# Mutating a nanobody against an Actinoallomurus FHA domain-containing protein

Target, an FHA domain-containing protein from Actinoallomurus (possibly a single domain of it): MPAIAVQLAGVTSVFHDRFVIGTRRDCDLVLHDPDASPLHALLIPEGDGWQVEDMGSLRGVRVNGRLCTAAPLAKGDRLRLGGTTLVVVPILP

Starting nanobody, numbered sequentially along the chain: QVQLQESGGGLVQAGDSLRLSCTTSGSISRFFIMGWFRQAPGEEREFGASILTNGYAFYADSVKGRFTISRDNAKNTVYLQMNSLKAEDTAVYYCAARRSGVIDLASSYDYWGQGTQVTVSS

Co-folded model of the target and the binder:
């Protein structure tokens, strides 16, 4: 079962199924960032790895500085959602 | 209903090793994330280590290289092998569990054991 670690401001979270990042309080990972969207990004298991999808955010999703509508994620990739940067670590089975 | 119980604490000398155990009363497979936290007198509970169902582990910098967390899903048990113990490792050690989310903040964990005292004299 694939998992992913997400590092945000020195705090690590781990997920093992699809999850939503955004400012809305019912997101799986809640951002406190006025430049992030209520439903900003969806992270989805894909094969033995993970991918990120933009959920129609205002500012977009950047992976290692590149604006993406969807992208596969690799260990150490930096996701920028508004003014917030996350470091992701996909964990292979 | 889930209960967590730590064991294996005690009084040891600096440089010694000690192995803690945490046994769950229910199936450990419900808890994707299991962890060990510790609380020194007058301090807040701090992250030590955590382990996922598949055996992937995370460690606080202060214990990395000295502590090893492991789990035996068939025995519903998580272990913390503590080597090269130091006086600053003295604390009550707590086993904790959750399904997903933050791994390194005590406030984020749903289930806790009663704690086991580890005292390291120099």
């Amino acid at each position: 079962m694939p998992a992913i670690a997400v590092q945000l401001a020195g705090v690590t979270s781990v997920f093992h199924d699809r999850f939503v990042i955004g400012t809305r309080r019912d997101c799986d990972l809640v951002l406190h960032d006025p430049d992030a969207s209520p439903l900003h990004a969806l992270l989805i298991p894909e094969g033995d790895g993970w991918q990120v999808e933009d959920m129609g955010s205002l500012r977009g999703v950047r992976v290692n500085g590149r604006l993406c509508t969807a992208a596969p994620l690799a260990k150490g990739d930096r996701l920028r959602l508004g003014g917030t940067t996350l470091v992701v670590v996909p964990i292979l089975p | 209903q889930v209960q967590l119980q730590e064991s294996g604490g005690g009084l040891v000398q600096a440089g010694d090793s000690l192995r803690l155990s945490c046994t769950t009363s229910g199936s450990i497979s419900r808890f994707f994330i299991m962890g060990w936290f510790r609380q020194a007198p007058g301090e807040e509970r701090e992250f030590g280590a955590s382990i996922l169902t598949n055996g992937y582990a995370f460690y606080a910098d202060s214990v990395k290289g000295r502590f090893t967390i492991s789990r035996d899903n068939a025995k519903n048990t998580v272990y913390l092998q503590m080597n090269s113990l130091k006086a600053e490792d003295t604390a009550v050690y707590y086993c904790a569990a959750r399904r997903s989310g933050v791994i390194d903040l005590a406030s984020s964990y749903d289930y806790w054991g009663q704690g086991t005292q580890v005292t390291v004299s120099s």

All structures and binding effects described here were predicted by computation, and none was measured.

## N54I+D104L

The N54I+D104L mutant ranked worse than its parent, the starting nanobody. In the parent, D104 in CDR3 lay against target V11 and T12 and hydrogen-bonded to the backbone and side chain of T12. N54 in CDR2 only grazed target M1, I91, L92 and P93. A leucine side chain cannot form hydrogen bonds, which may have mattered, but the mutant could not be placed reliably on the target, and either mutation could have been responsible.

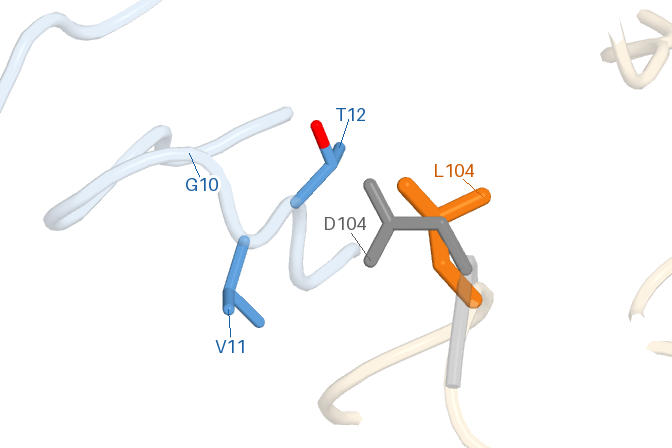
D104L, with the old side chain in gray, the new one in orange, and target G10, V11 and T12 in blue. Only one of the repeated predictions is pictured each time, with dashes for its possible hydrogen bonds; only those that persist from model to model count as bonds in the text.

## N54R

N54R had a negative predicted effect. It put a long, positively charged side chain in CDR2, near the ends of the target chain, and no dependable model of the complex emerged. The asparagine's faint contacts did not explain this sensitivity.

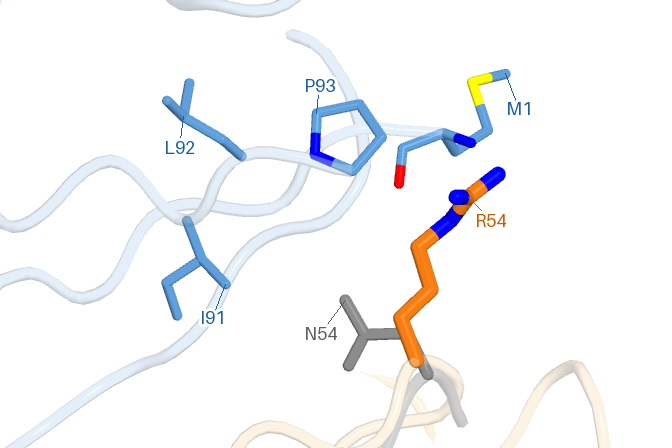
N54R beside target M1, I91, L92 and P93.

## F58Q+R99Q

F58Q+R99Q ranked far worse. The F58 ring in CDR2 had covered target strand residues A5, T12 and V14, whereas R99 in CDR3 had merely brushed target H16. Placing a polar amide over a largely nonpolar patch seemed the likelier cause, although the mutations were not separated and the mutant's binding mode was uncertain.

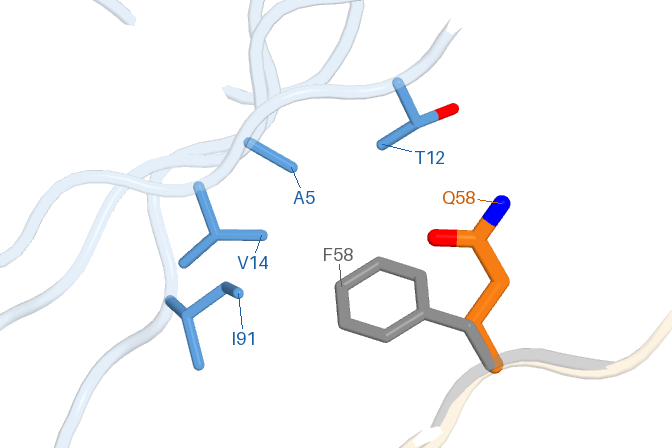
F58Q laid onto the parent's pose, with target A5, T12, V14 and I91.

## I33M+D104V

The predicted effect of I33M+D104V was strongly negative. I33 in CDR1 had only just reached target V14, while D104 had supplied hydrogen bonds to target T12 that a valine side chain could not. That loss was a plausible contributor, but with no trustworthy complex, a poor fit of the longer methionine could not be excluded.

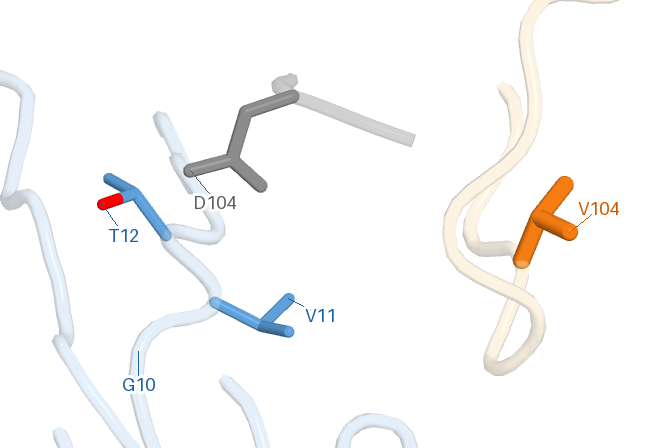
D104V superimposed on the parent's pose, near target G10, V11 and T12.

## V102I+D104N

V102I+D104N ranked about level with the parent and was not kept. In CDR3, I102 rested on target V11 as the valine had. N104 gave up the aspartate's packing and its bond to the target T12 side chain, but hydrogen-bonded to the backbone of target G10 and T12. This suggested that a negative charge at 104 was dispensable here while backbone bonding survived.

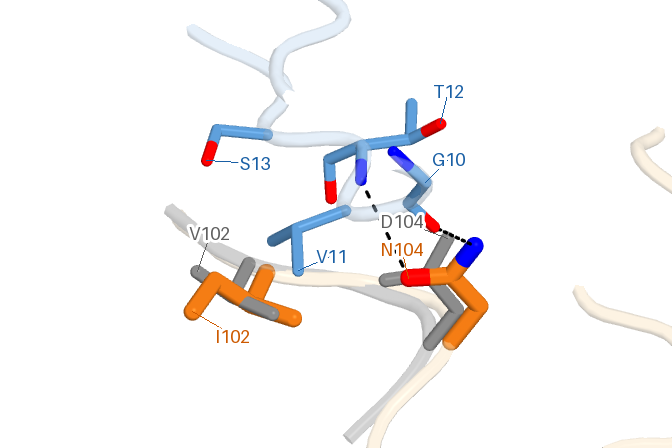
V102I and D104N alongside target G10, V11, T12 and S13.

## F32N+V102T

F32N+V102T ranked better and became the parent. In CDR1, F32 had contacted target M1, A3, V14 and H16, and the smaller asparagine retained only M1 and H16. T102 stayed against target V11 and added hydrogen bonds to target S13 through its backbone and side chain.

Threonine has nearly the shape of valine, with a hydroxyl replacing a methyl, so it suits a site with both a nonpolar and a polar neighbour. That offered a reasonable explanation, although F32N may also have contributed.

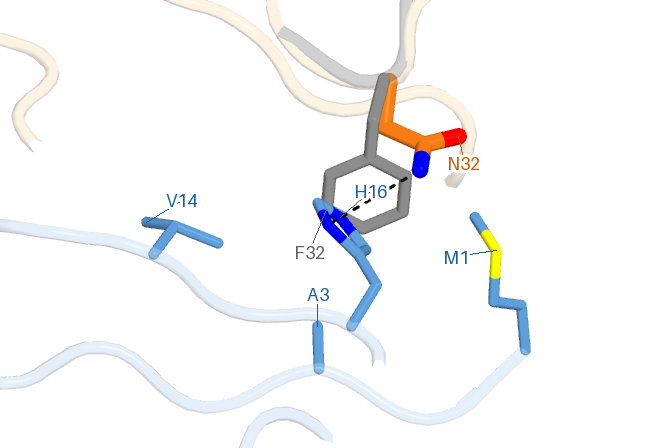
F32N with target M1, A3, V14 and H16.

## R99K+S100H

For R99K+S100H, the predicted effect was negative. K99, like the arginine, hardly engaged target H16. Next to it in CDR3, S100 had leaned on target F15 and hydrogen-bonded to H16, and histidine preserved only the F15 contact. Binder N32 also lost touch with target M1. The missing hydrogen bond was a likely cost, perhaps because the bulky ring could not match the serine's geometry.

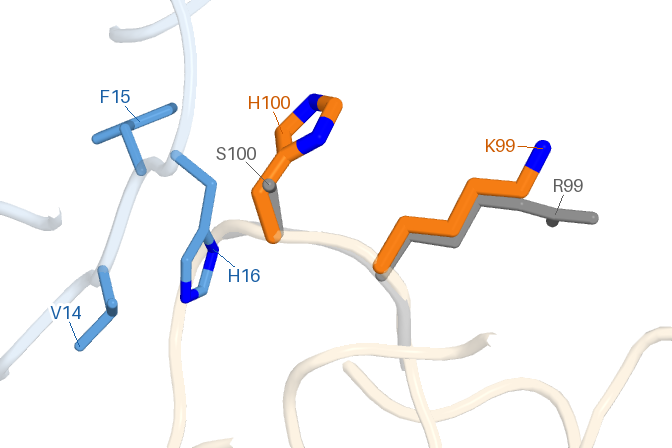
R99K and S100H next to target V14, F15 and H16.

## S100D+D104E

S100D+D104E ranked far better, and both mutations were carried forward. D100 nestled against target V14, F15 and H16 and hydrogen-bonded to the H16 backbone as well as its side chain. The longer E104 reproduced the aspartate's contacts with target V11 and T12. Elsewhere, binder N32 parted from target M1, and binder L105 from target V11.

A carboxylate can accept hydrogen bonds from a backbone NH and a histidine ring at once. The new contacts therefore pointed to position 100, though no mutant isolated its share of the gain.

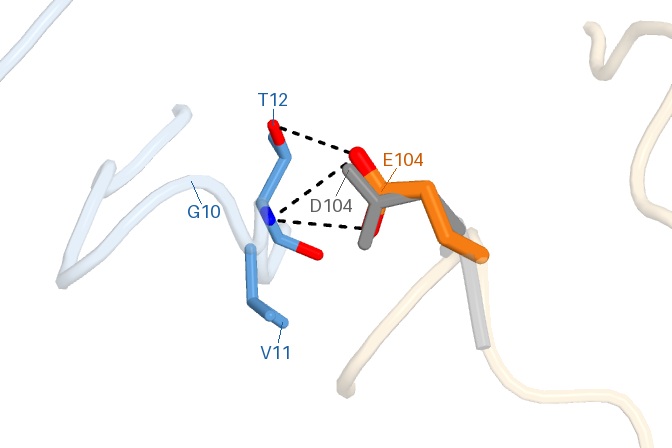
D104E beside target G10, V11 and T12.

## I103L+L105Y

I103L+L105Y had a positive predicted effect and became the next parent. In CDR3, L103 maintained the backbone-to-backbone hydrogen bond with target T12 and the packing against T12 and V14. Y105 reached target V11, where the leucine no longer made a lasting contact. Binder I33 also settled onto target V14, while E104 lost its bond to the T12 side chain. Better coverage of the target's valines may have outweighed that loss.

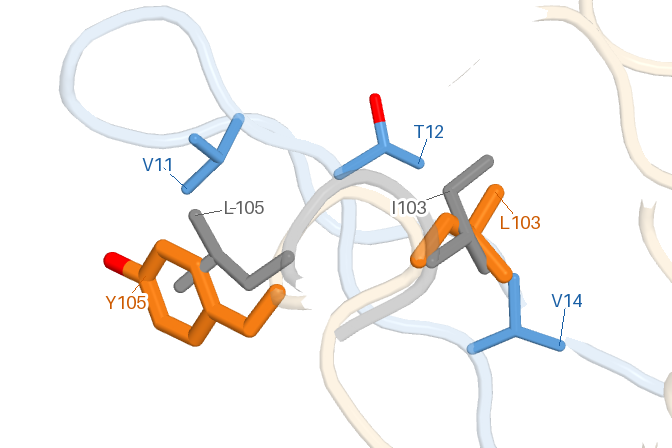
I103L and L105Y with target V11, T12 and V14.

## R98M

R98M ranked better and was retained in the parent. Neither side chain at this CDR3 position made steady contact with the target. Binder I33 gained packing against target H16, while binder L52 and D100 lost theirs. Direct contacts did not explain the gain, and an indirect effect on loop shape was only a possibility.

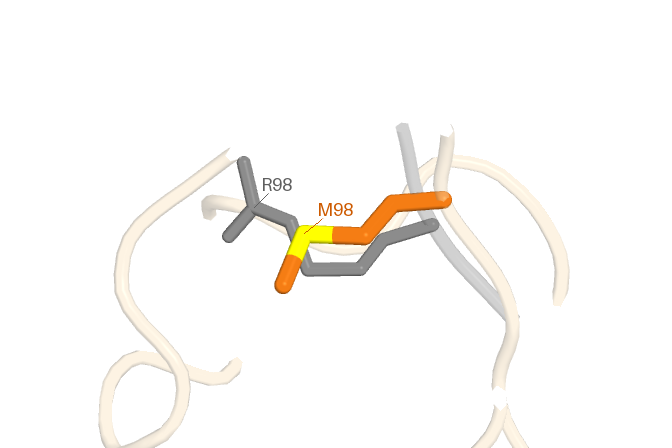
R98M, with no target residue close enough to be drawn.

## E104N

The predicted effect of E104N was negative. Glutamate had lain against target V11 and hydrogen-bonded to the T12 backbone, but the shorter, neutral asparagine only skimmed those residues. Asparagine had made backbone bonds in V102I+D104N, so its usefulness apparently depended on the surrounding sequence.

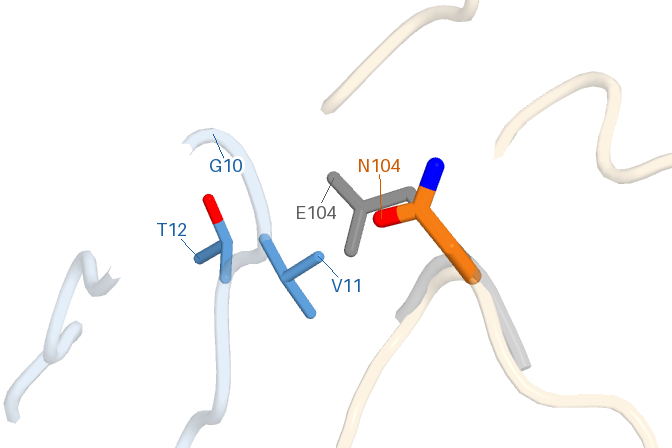
E104N near target G10, V11 and T12.

## N32F+D100R

N32F+D100R ranked worse. The restored F32 contacted target A3 as well as H16. R100 stayed on target F15 but exchanged the hydrogen bonds to H16 for salt bridges with target D17 and D28. The binder also gained a bond from its R99 backbone to H16, and packing between E104 and target T12. Salt bridges made by flexible surface side chains often yield little, and these may not have repaid the aspartate's lost bonds.

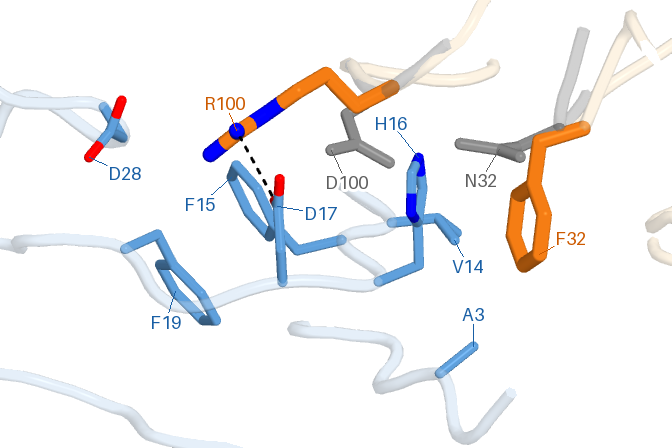
N32F and D100R among target A3, V14, F15, H16, D17, F19 and D28.

## Y56G

Y56G had a negative predicted effect. The CDR2 tyrosine had rested on target I91, and glycine, lacking a side chain, held no stable contact. Binder F58 also came away from target V14. The ring thus appeared both to cover a hydrophobic residue and to support neighbouring packing.

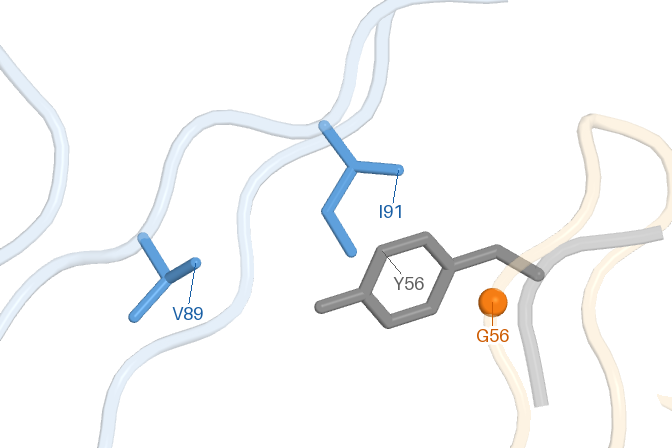
Y56G with target V89 and I91.

## N32F+G101Q

N32F+G101Q ranked far worse. N32 had touched target H16, and G101 in CDR3 had formed a backbone-to-backbone hydrogen bond with target V14. Glycine allows close approaches and backbone angles that other residues resist, so glutamine may have disrupted this pairing. The inference was tentative, since N32F came with it and the mutant's placement was unresolved.

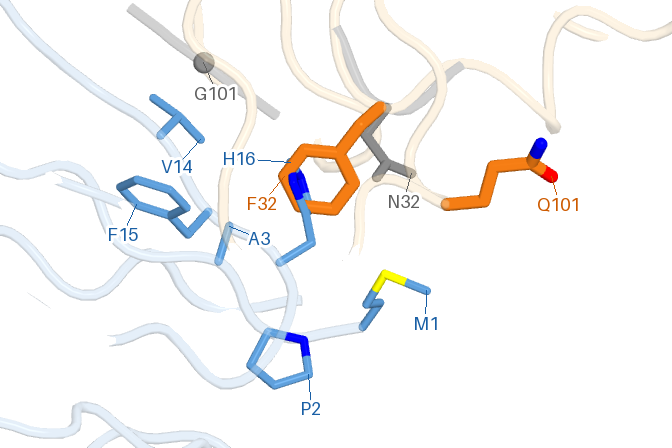
N32F and G101Q laid onto the parent's pose, with target M1, P2, A3, V14, F15 and H16.

## N32F+D100S

A strongly negative effect was predicted for N32F+D100S. Unlike the asparagine, F32 found no lasting contact. S100 kept target F15 and the bond to the H16 backbone, but lost the bond to the histidine ring. Binder F58 also lifted off target A5 and V14. New contacts from the R99 backbone to target H16 and from E104 to target T12 apparently could not offset losses across all three CDRs.

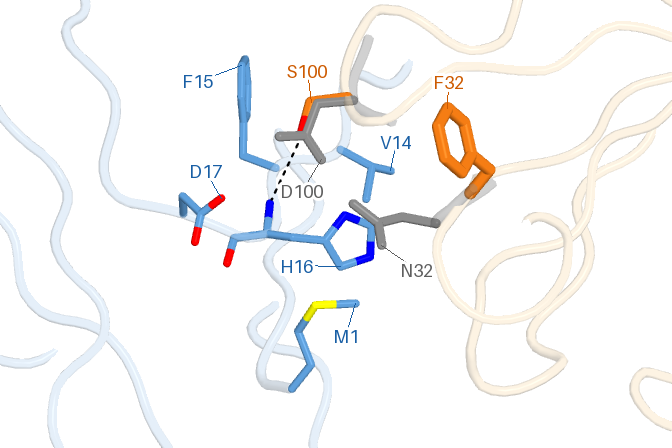
N32F and D100S beside target M1, V14, F15, H16 and D17.

## R99T+T102E

R99T+T102E ranked far worse. Position 99 remained at the fringe of target H16. E102 still lay against target V11 but lacked the hydrogen bond to S13, while binder E104 gained packing and a bond with target T12. Valine had also lacked the S13 bond, so the size of the drop may have reflected glutamate's length and charge, or an unseen role of R99.

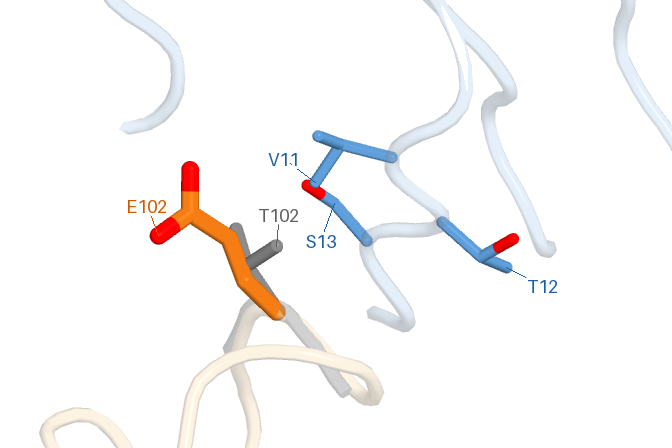
T102E next to target V11, T12 and S13.

## N54F+E104H

The predicted effect of N54F+E104H was negative. In this parent, N54 hydrogen-bonded to the target L92 backbone and contacted P93, and phenylalanine kept only the P93 contact. Likewise, H104 remained on target V11 without bonding to the T12 backbone. Although the R99 backbone gained a bond to target H16, the pattern suggested that packing alone was insufficient at one or both mutated sites.

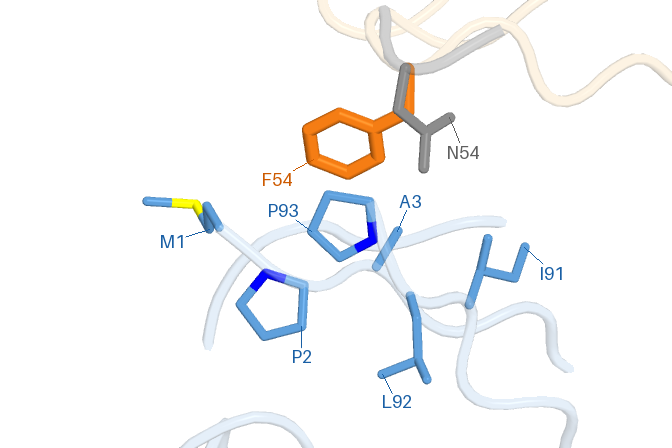
N54F with target M1, P2, A3, I91, L92 and P93.

## N32K+D100K

N32K+D100K ranked far worse. K32 touched target M1 in addition to H16. K100 retained target F15 and formed a salt bridge with D28, but lost the aspartate's bonds to H16, which gained a bond from the binder's R99 backbone. As with arginine, reaching an acidic neighbour seemed a poor trade, though K32 may have added to the cost.

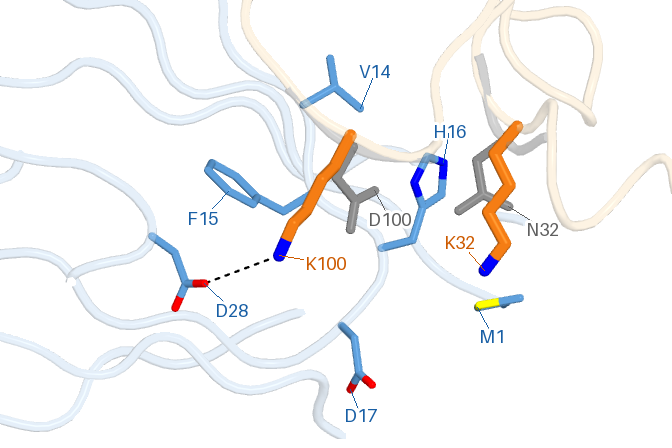
N32K and D100K among target M1, V14, F15, H16, D17 and D28.

## N54S+D100T

N54S+D100T had a strongly negative predicted effect. The shorter S54 lost the bond to target L92 and only grazed that end of the chain. T100 bonded to the target V14 backbone in place of the contacts with F15 and H16, and binder F58 left V14. These losses probably outweighed new contacts from the R99 backbone to target H16 and from E104 to target T12.

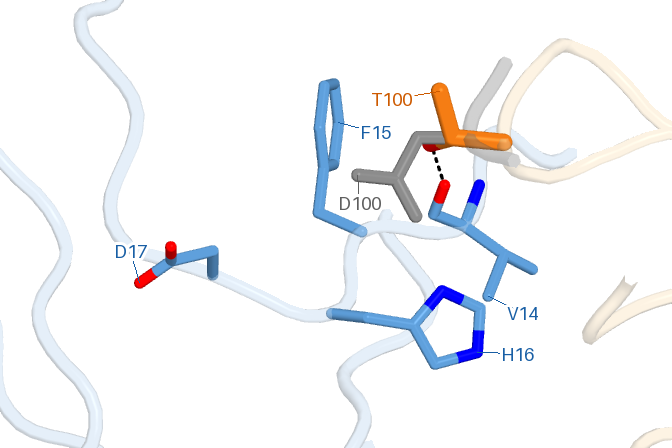
D100T beside target V14, F15, H16 and D17.

## F32N+R98M+S100D+V102T+I103L+D104E+L105Y

The best design overall combined these mutations. It ranked far better than the starting nanobody, and its interface was predicted with confidence.

Final sequence: QVQLQESGGGLVQAGDSLRLSCTTSGSISRFNIMGWFRQAPGEEREFGASILTNGYAFYADSVKGRFTISRDNAKNTVYLQMNSLKAEDTAVYYCAAMRDGTLEYASSYDYWGQGTQVTVSS

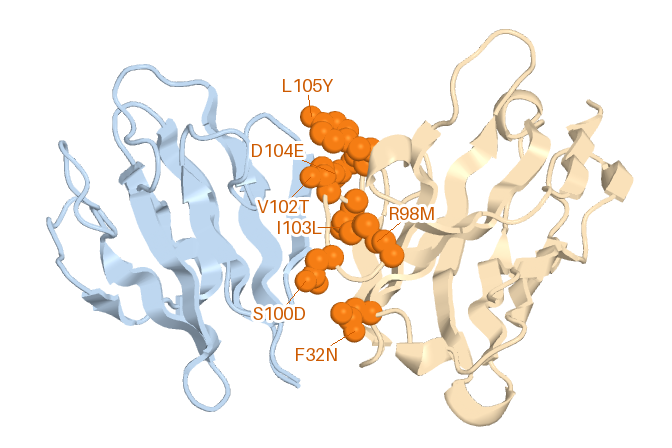
The final complex, with the target in pale blue, the binder in pale orange, and side chains that differ from the start as orange spheres.

## What the predictions favored

The predictions favored a CDR3 running along the target strand from V11 to F15, with binder G101 and L103 pairing backbone to backbone with V14 and T12. The preferred side chains around them were aspartate at 100 to bond with target H16, a small hydroxyl-bearing residue at 102 for S13, and a polar residue at 104 able to reach the T12 backbone, here glutamate. Leucine at 103 and tyrosine at 105 covered the strand's valines. Most of these preferences were inferred from paired mutations, whereas methionine at 98 helped on its own, without steady target contact.

In CDR2, the favored residues were aromatic at 56 and 58, over target I91 and the A5, T12 and V14 patch, with asparagine at 54 bonding to the L92 backbone. Binder L52 and I33 added nonpolar packing on target V14, and N32 sat against H16.

The changes to avoid were those seen in worse-ranked mutants: removing the CDR2 rings, replacing N54 or G101, putting glutamate at 102 or a hydrophobic residue at 104, and trading the hydrogen bonds of D100 for a positive charge, even one that formed a salt bridge.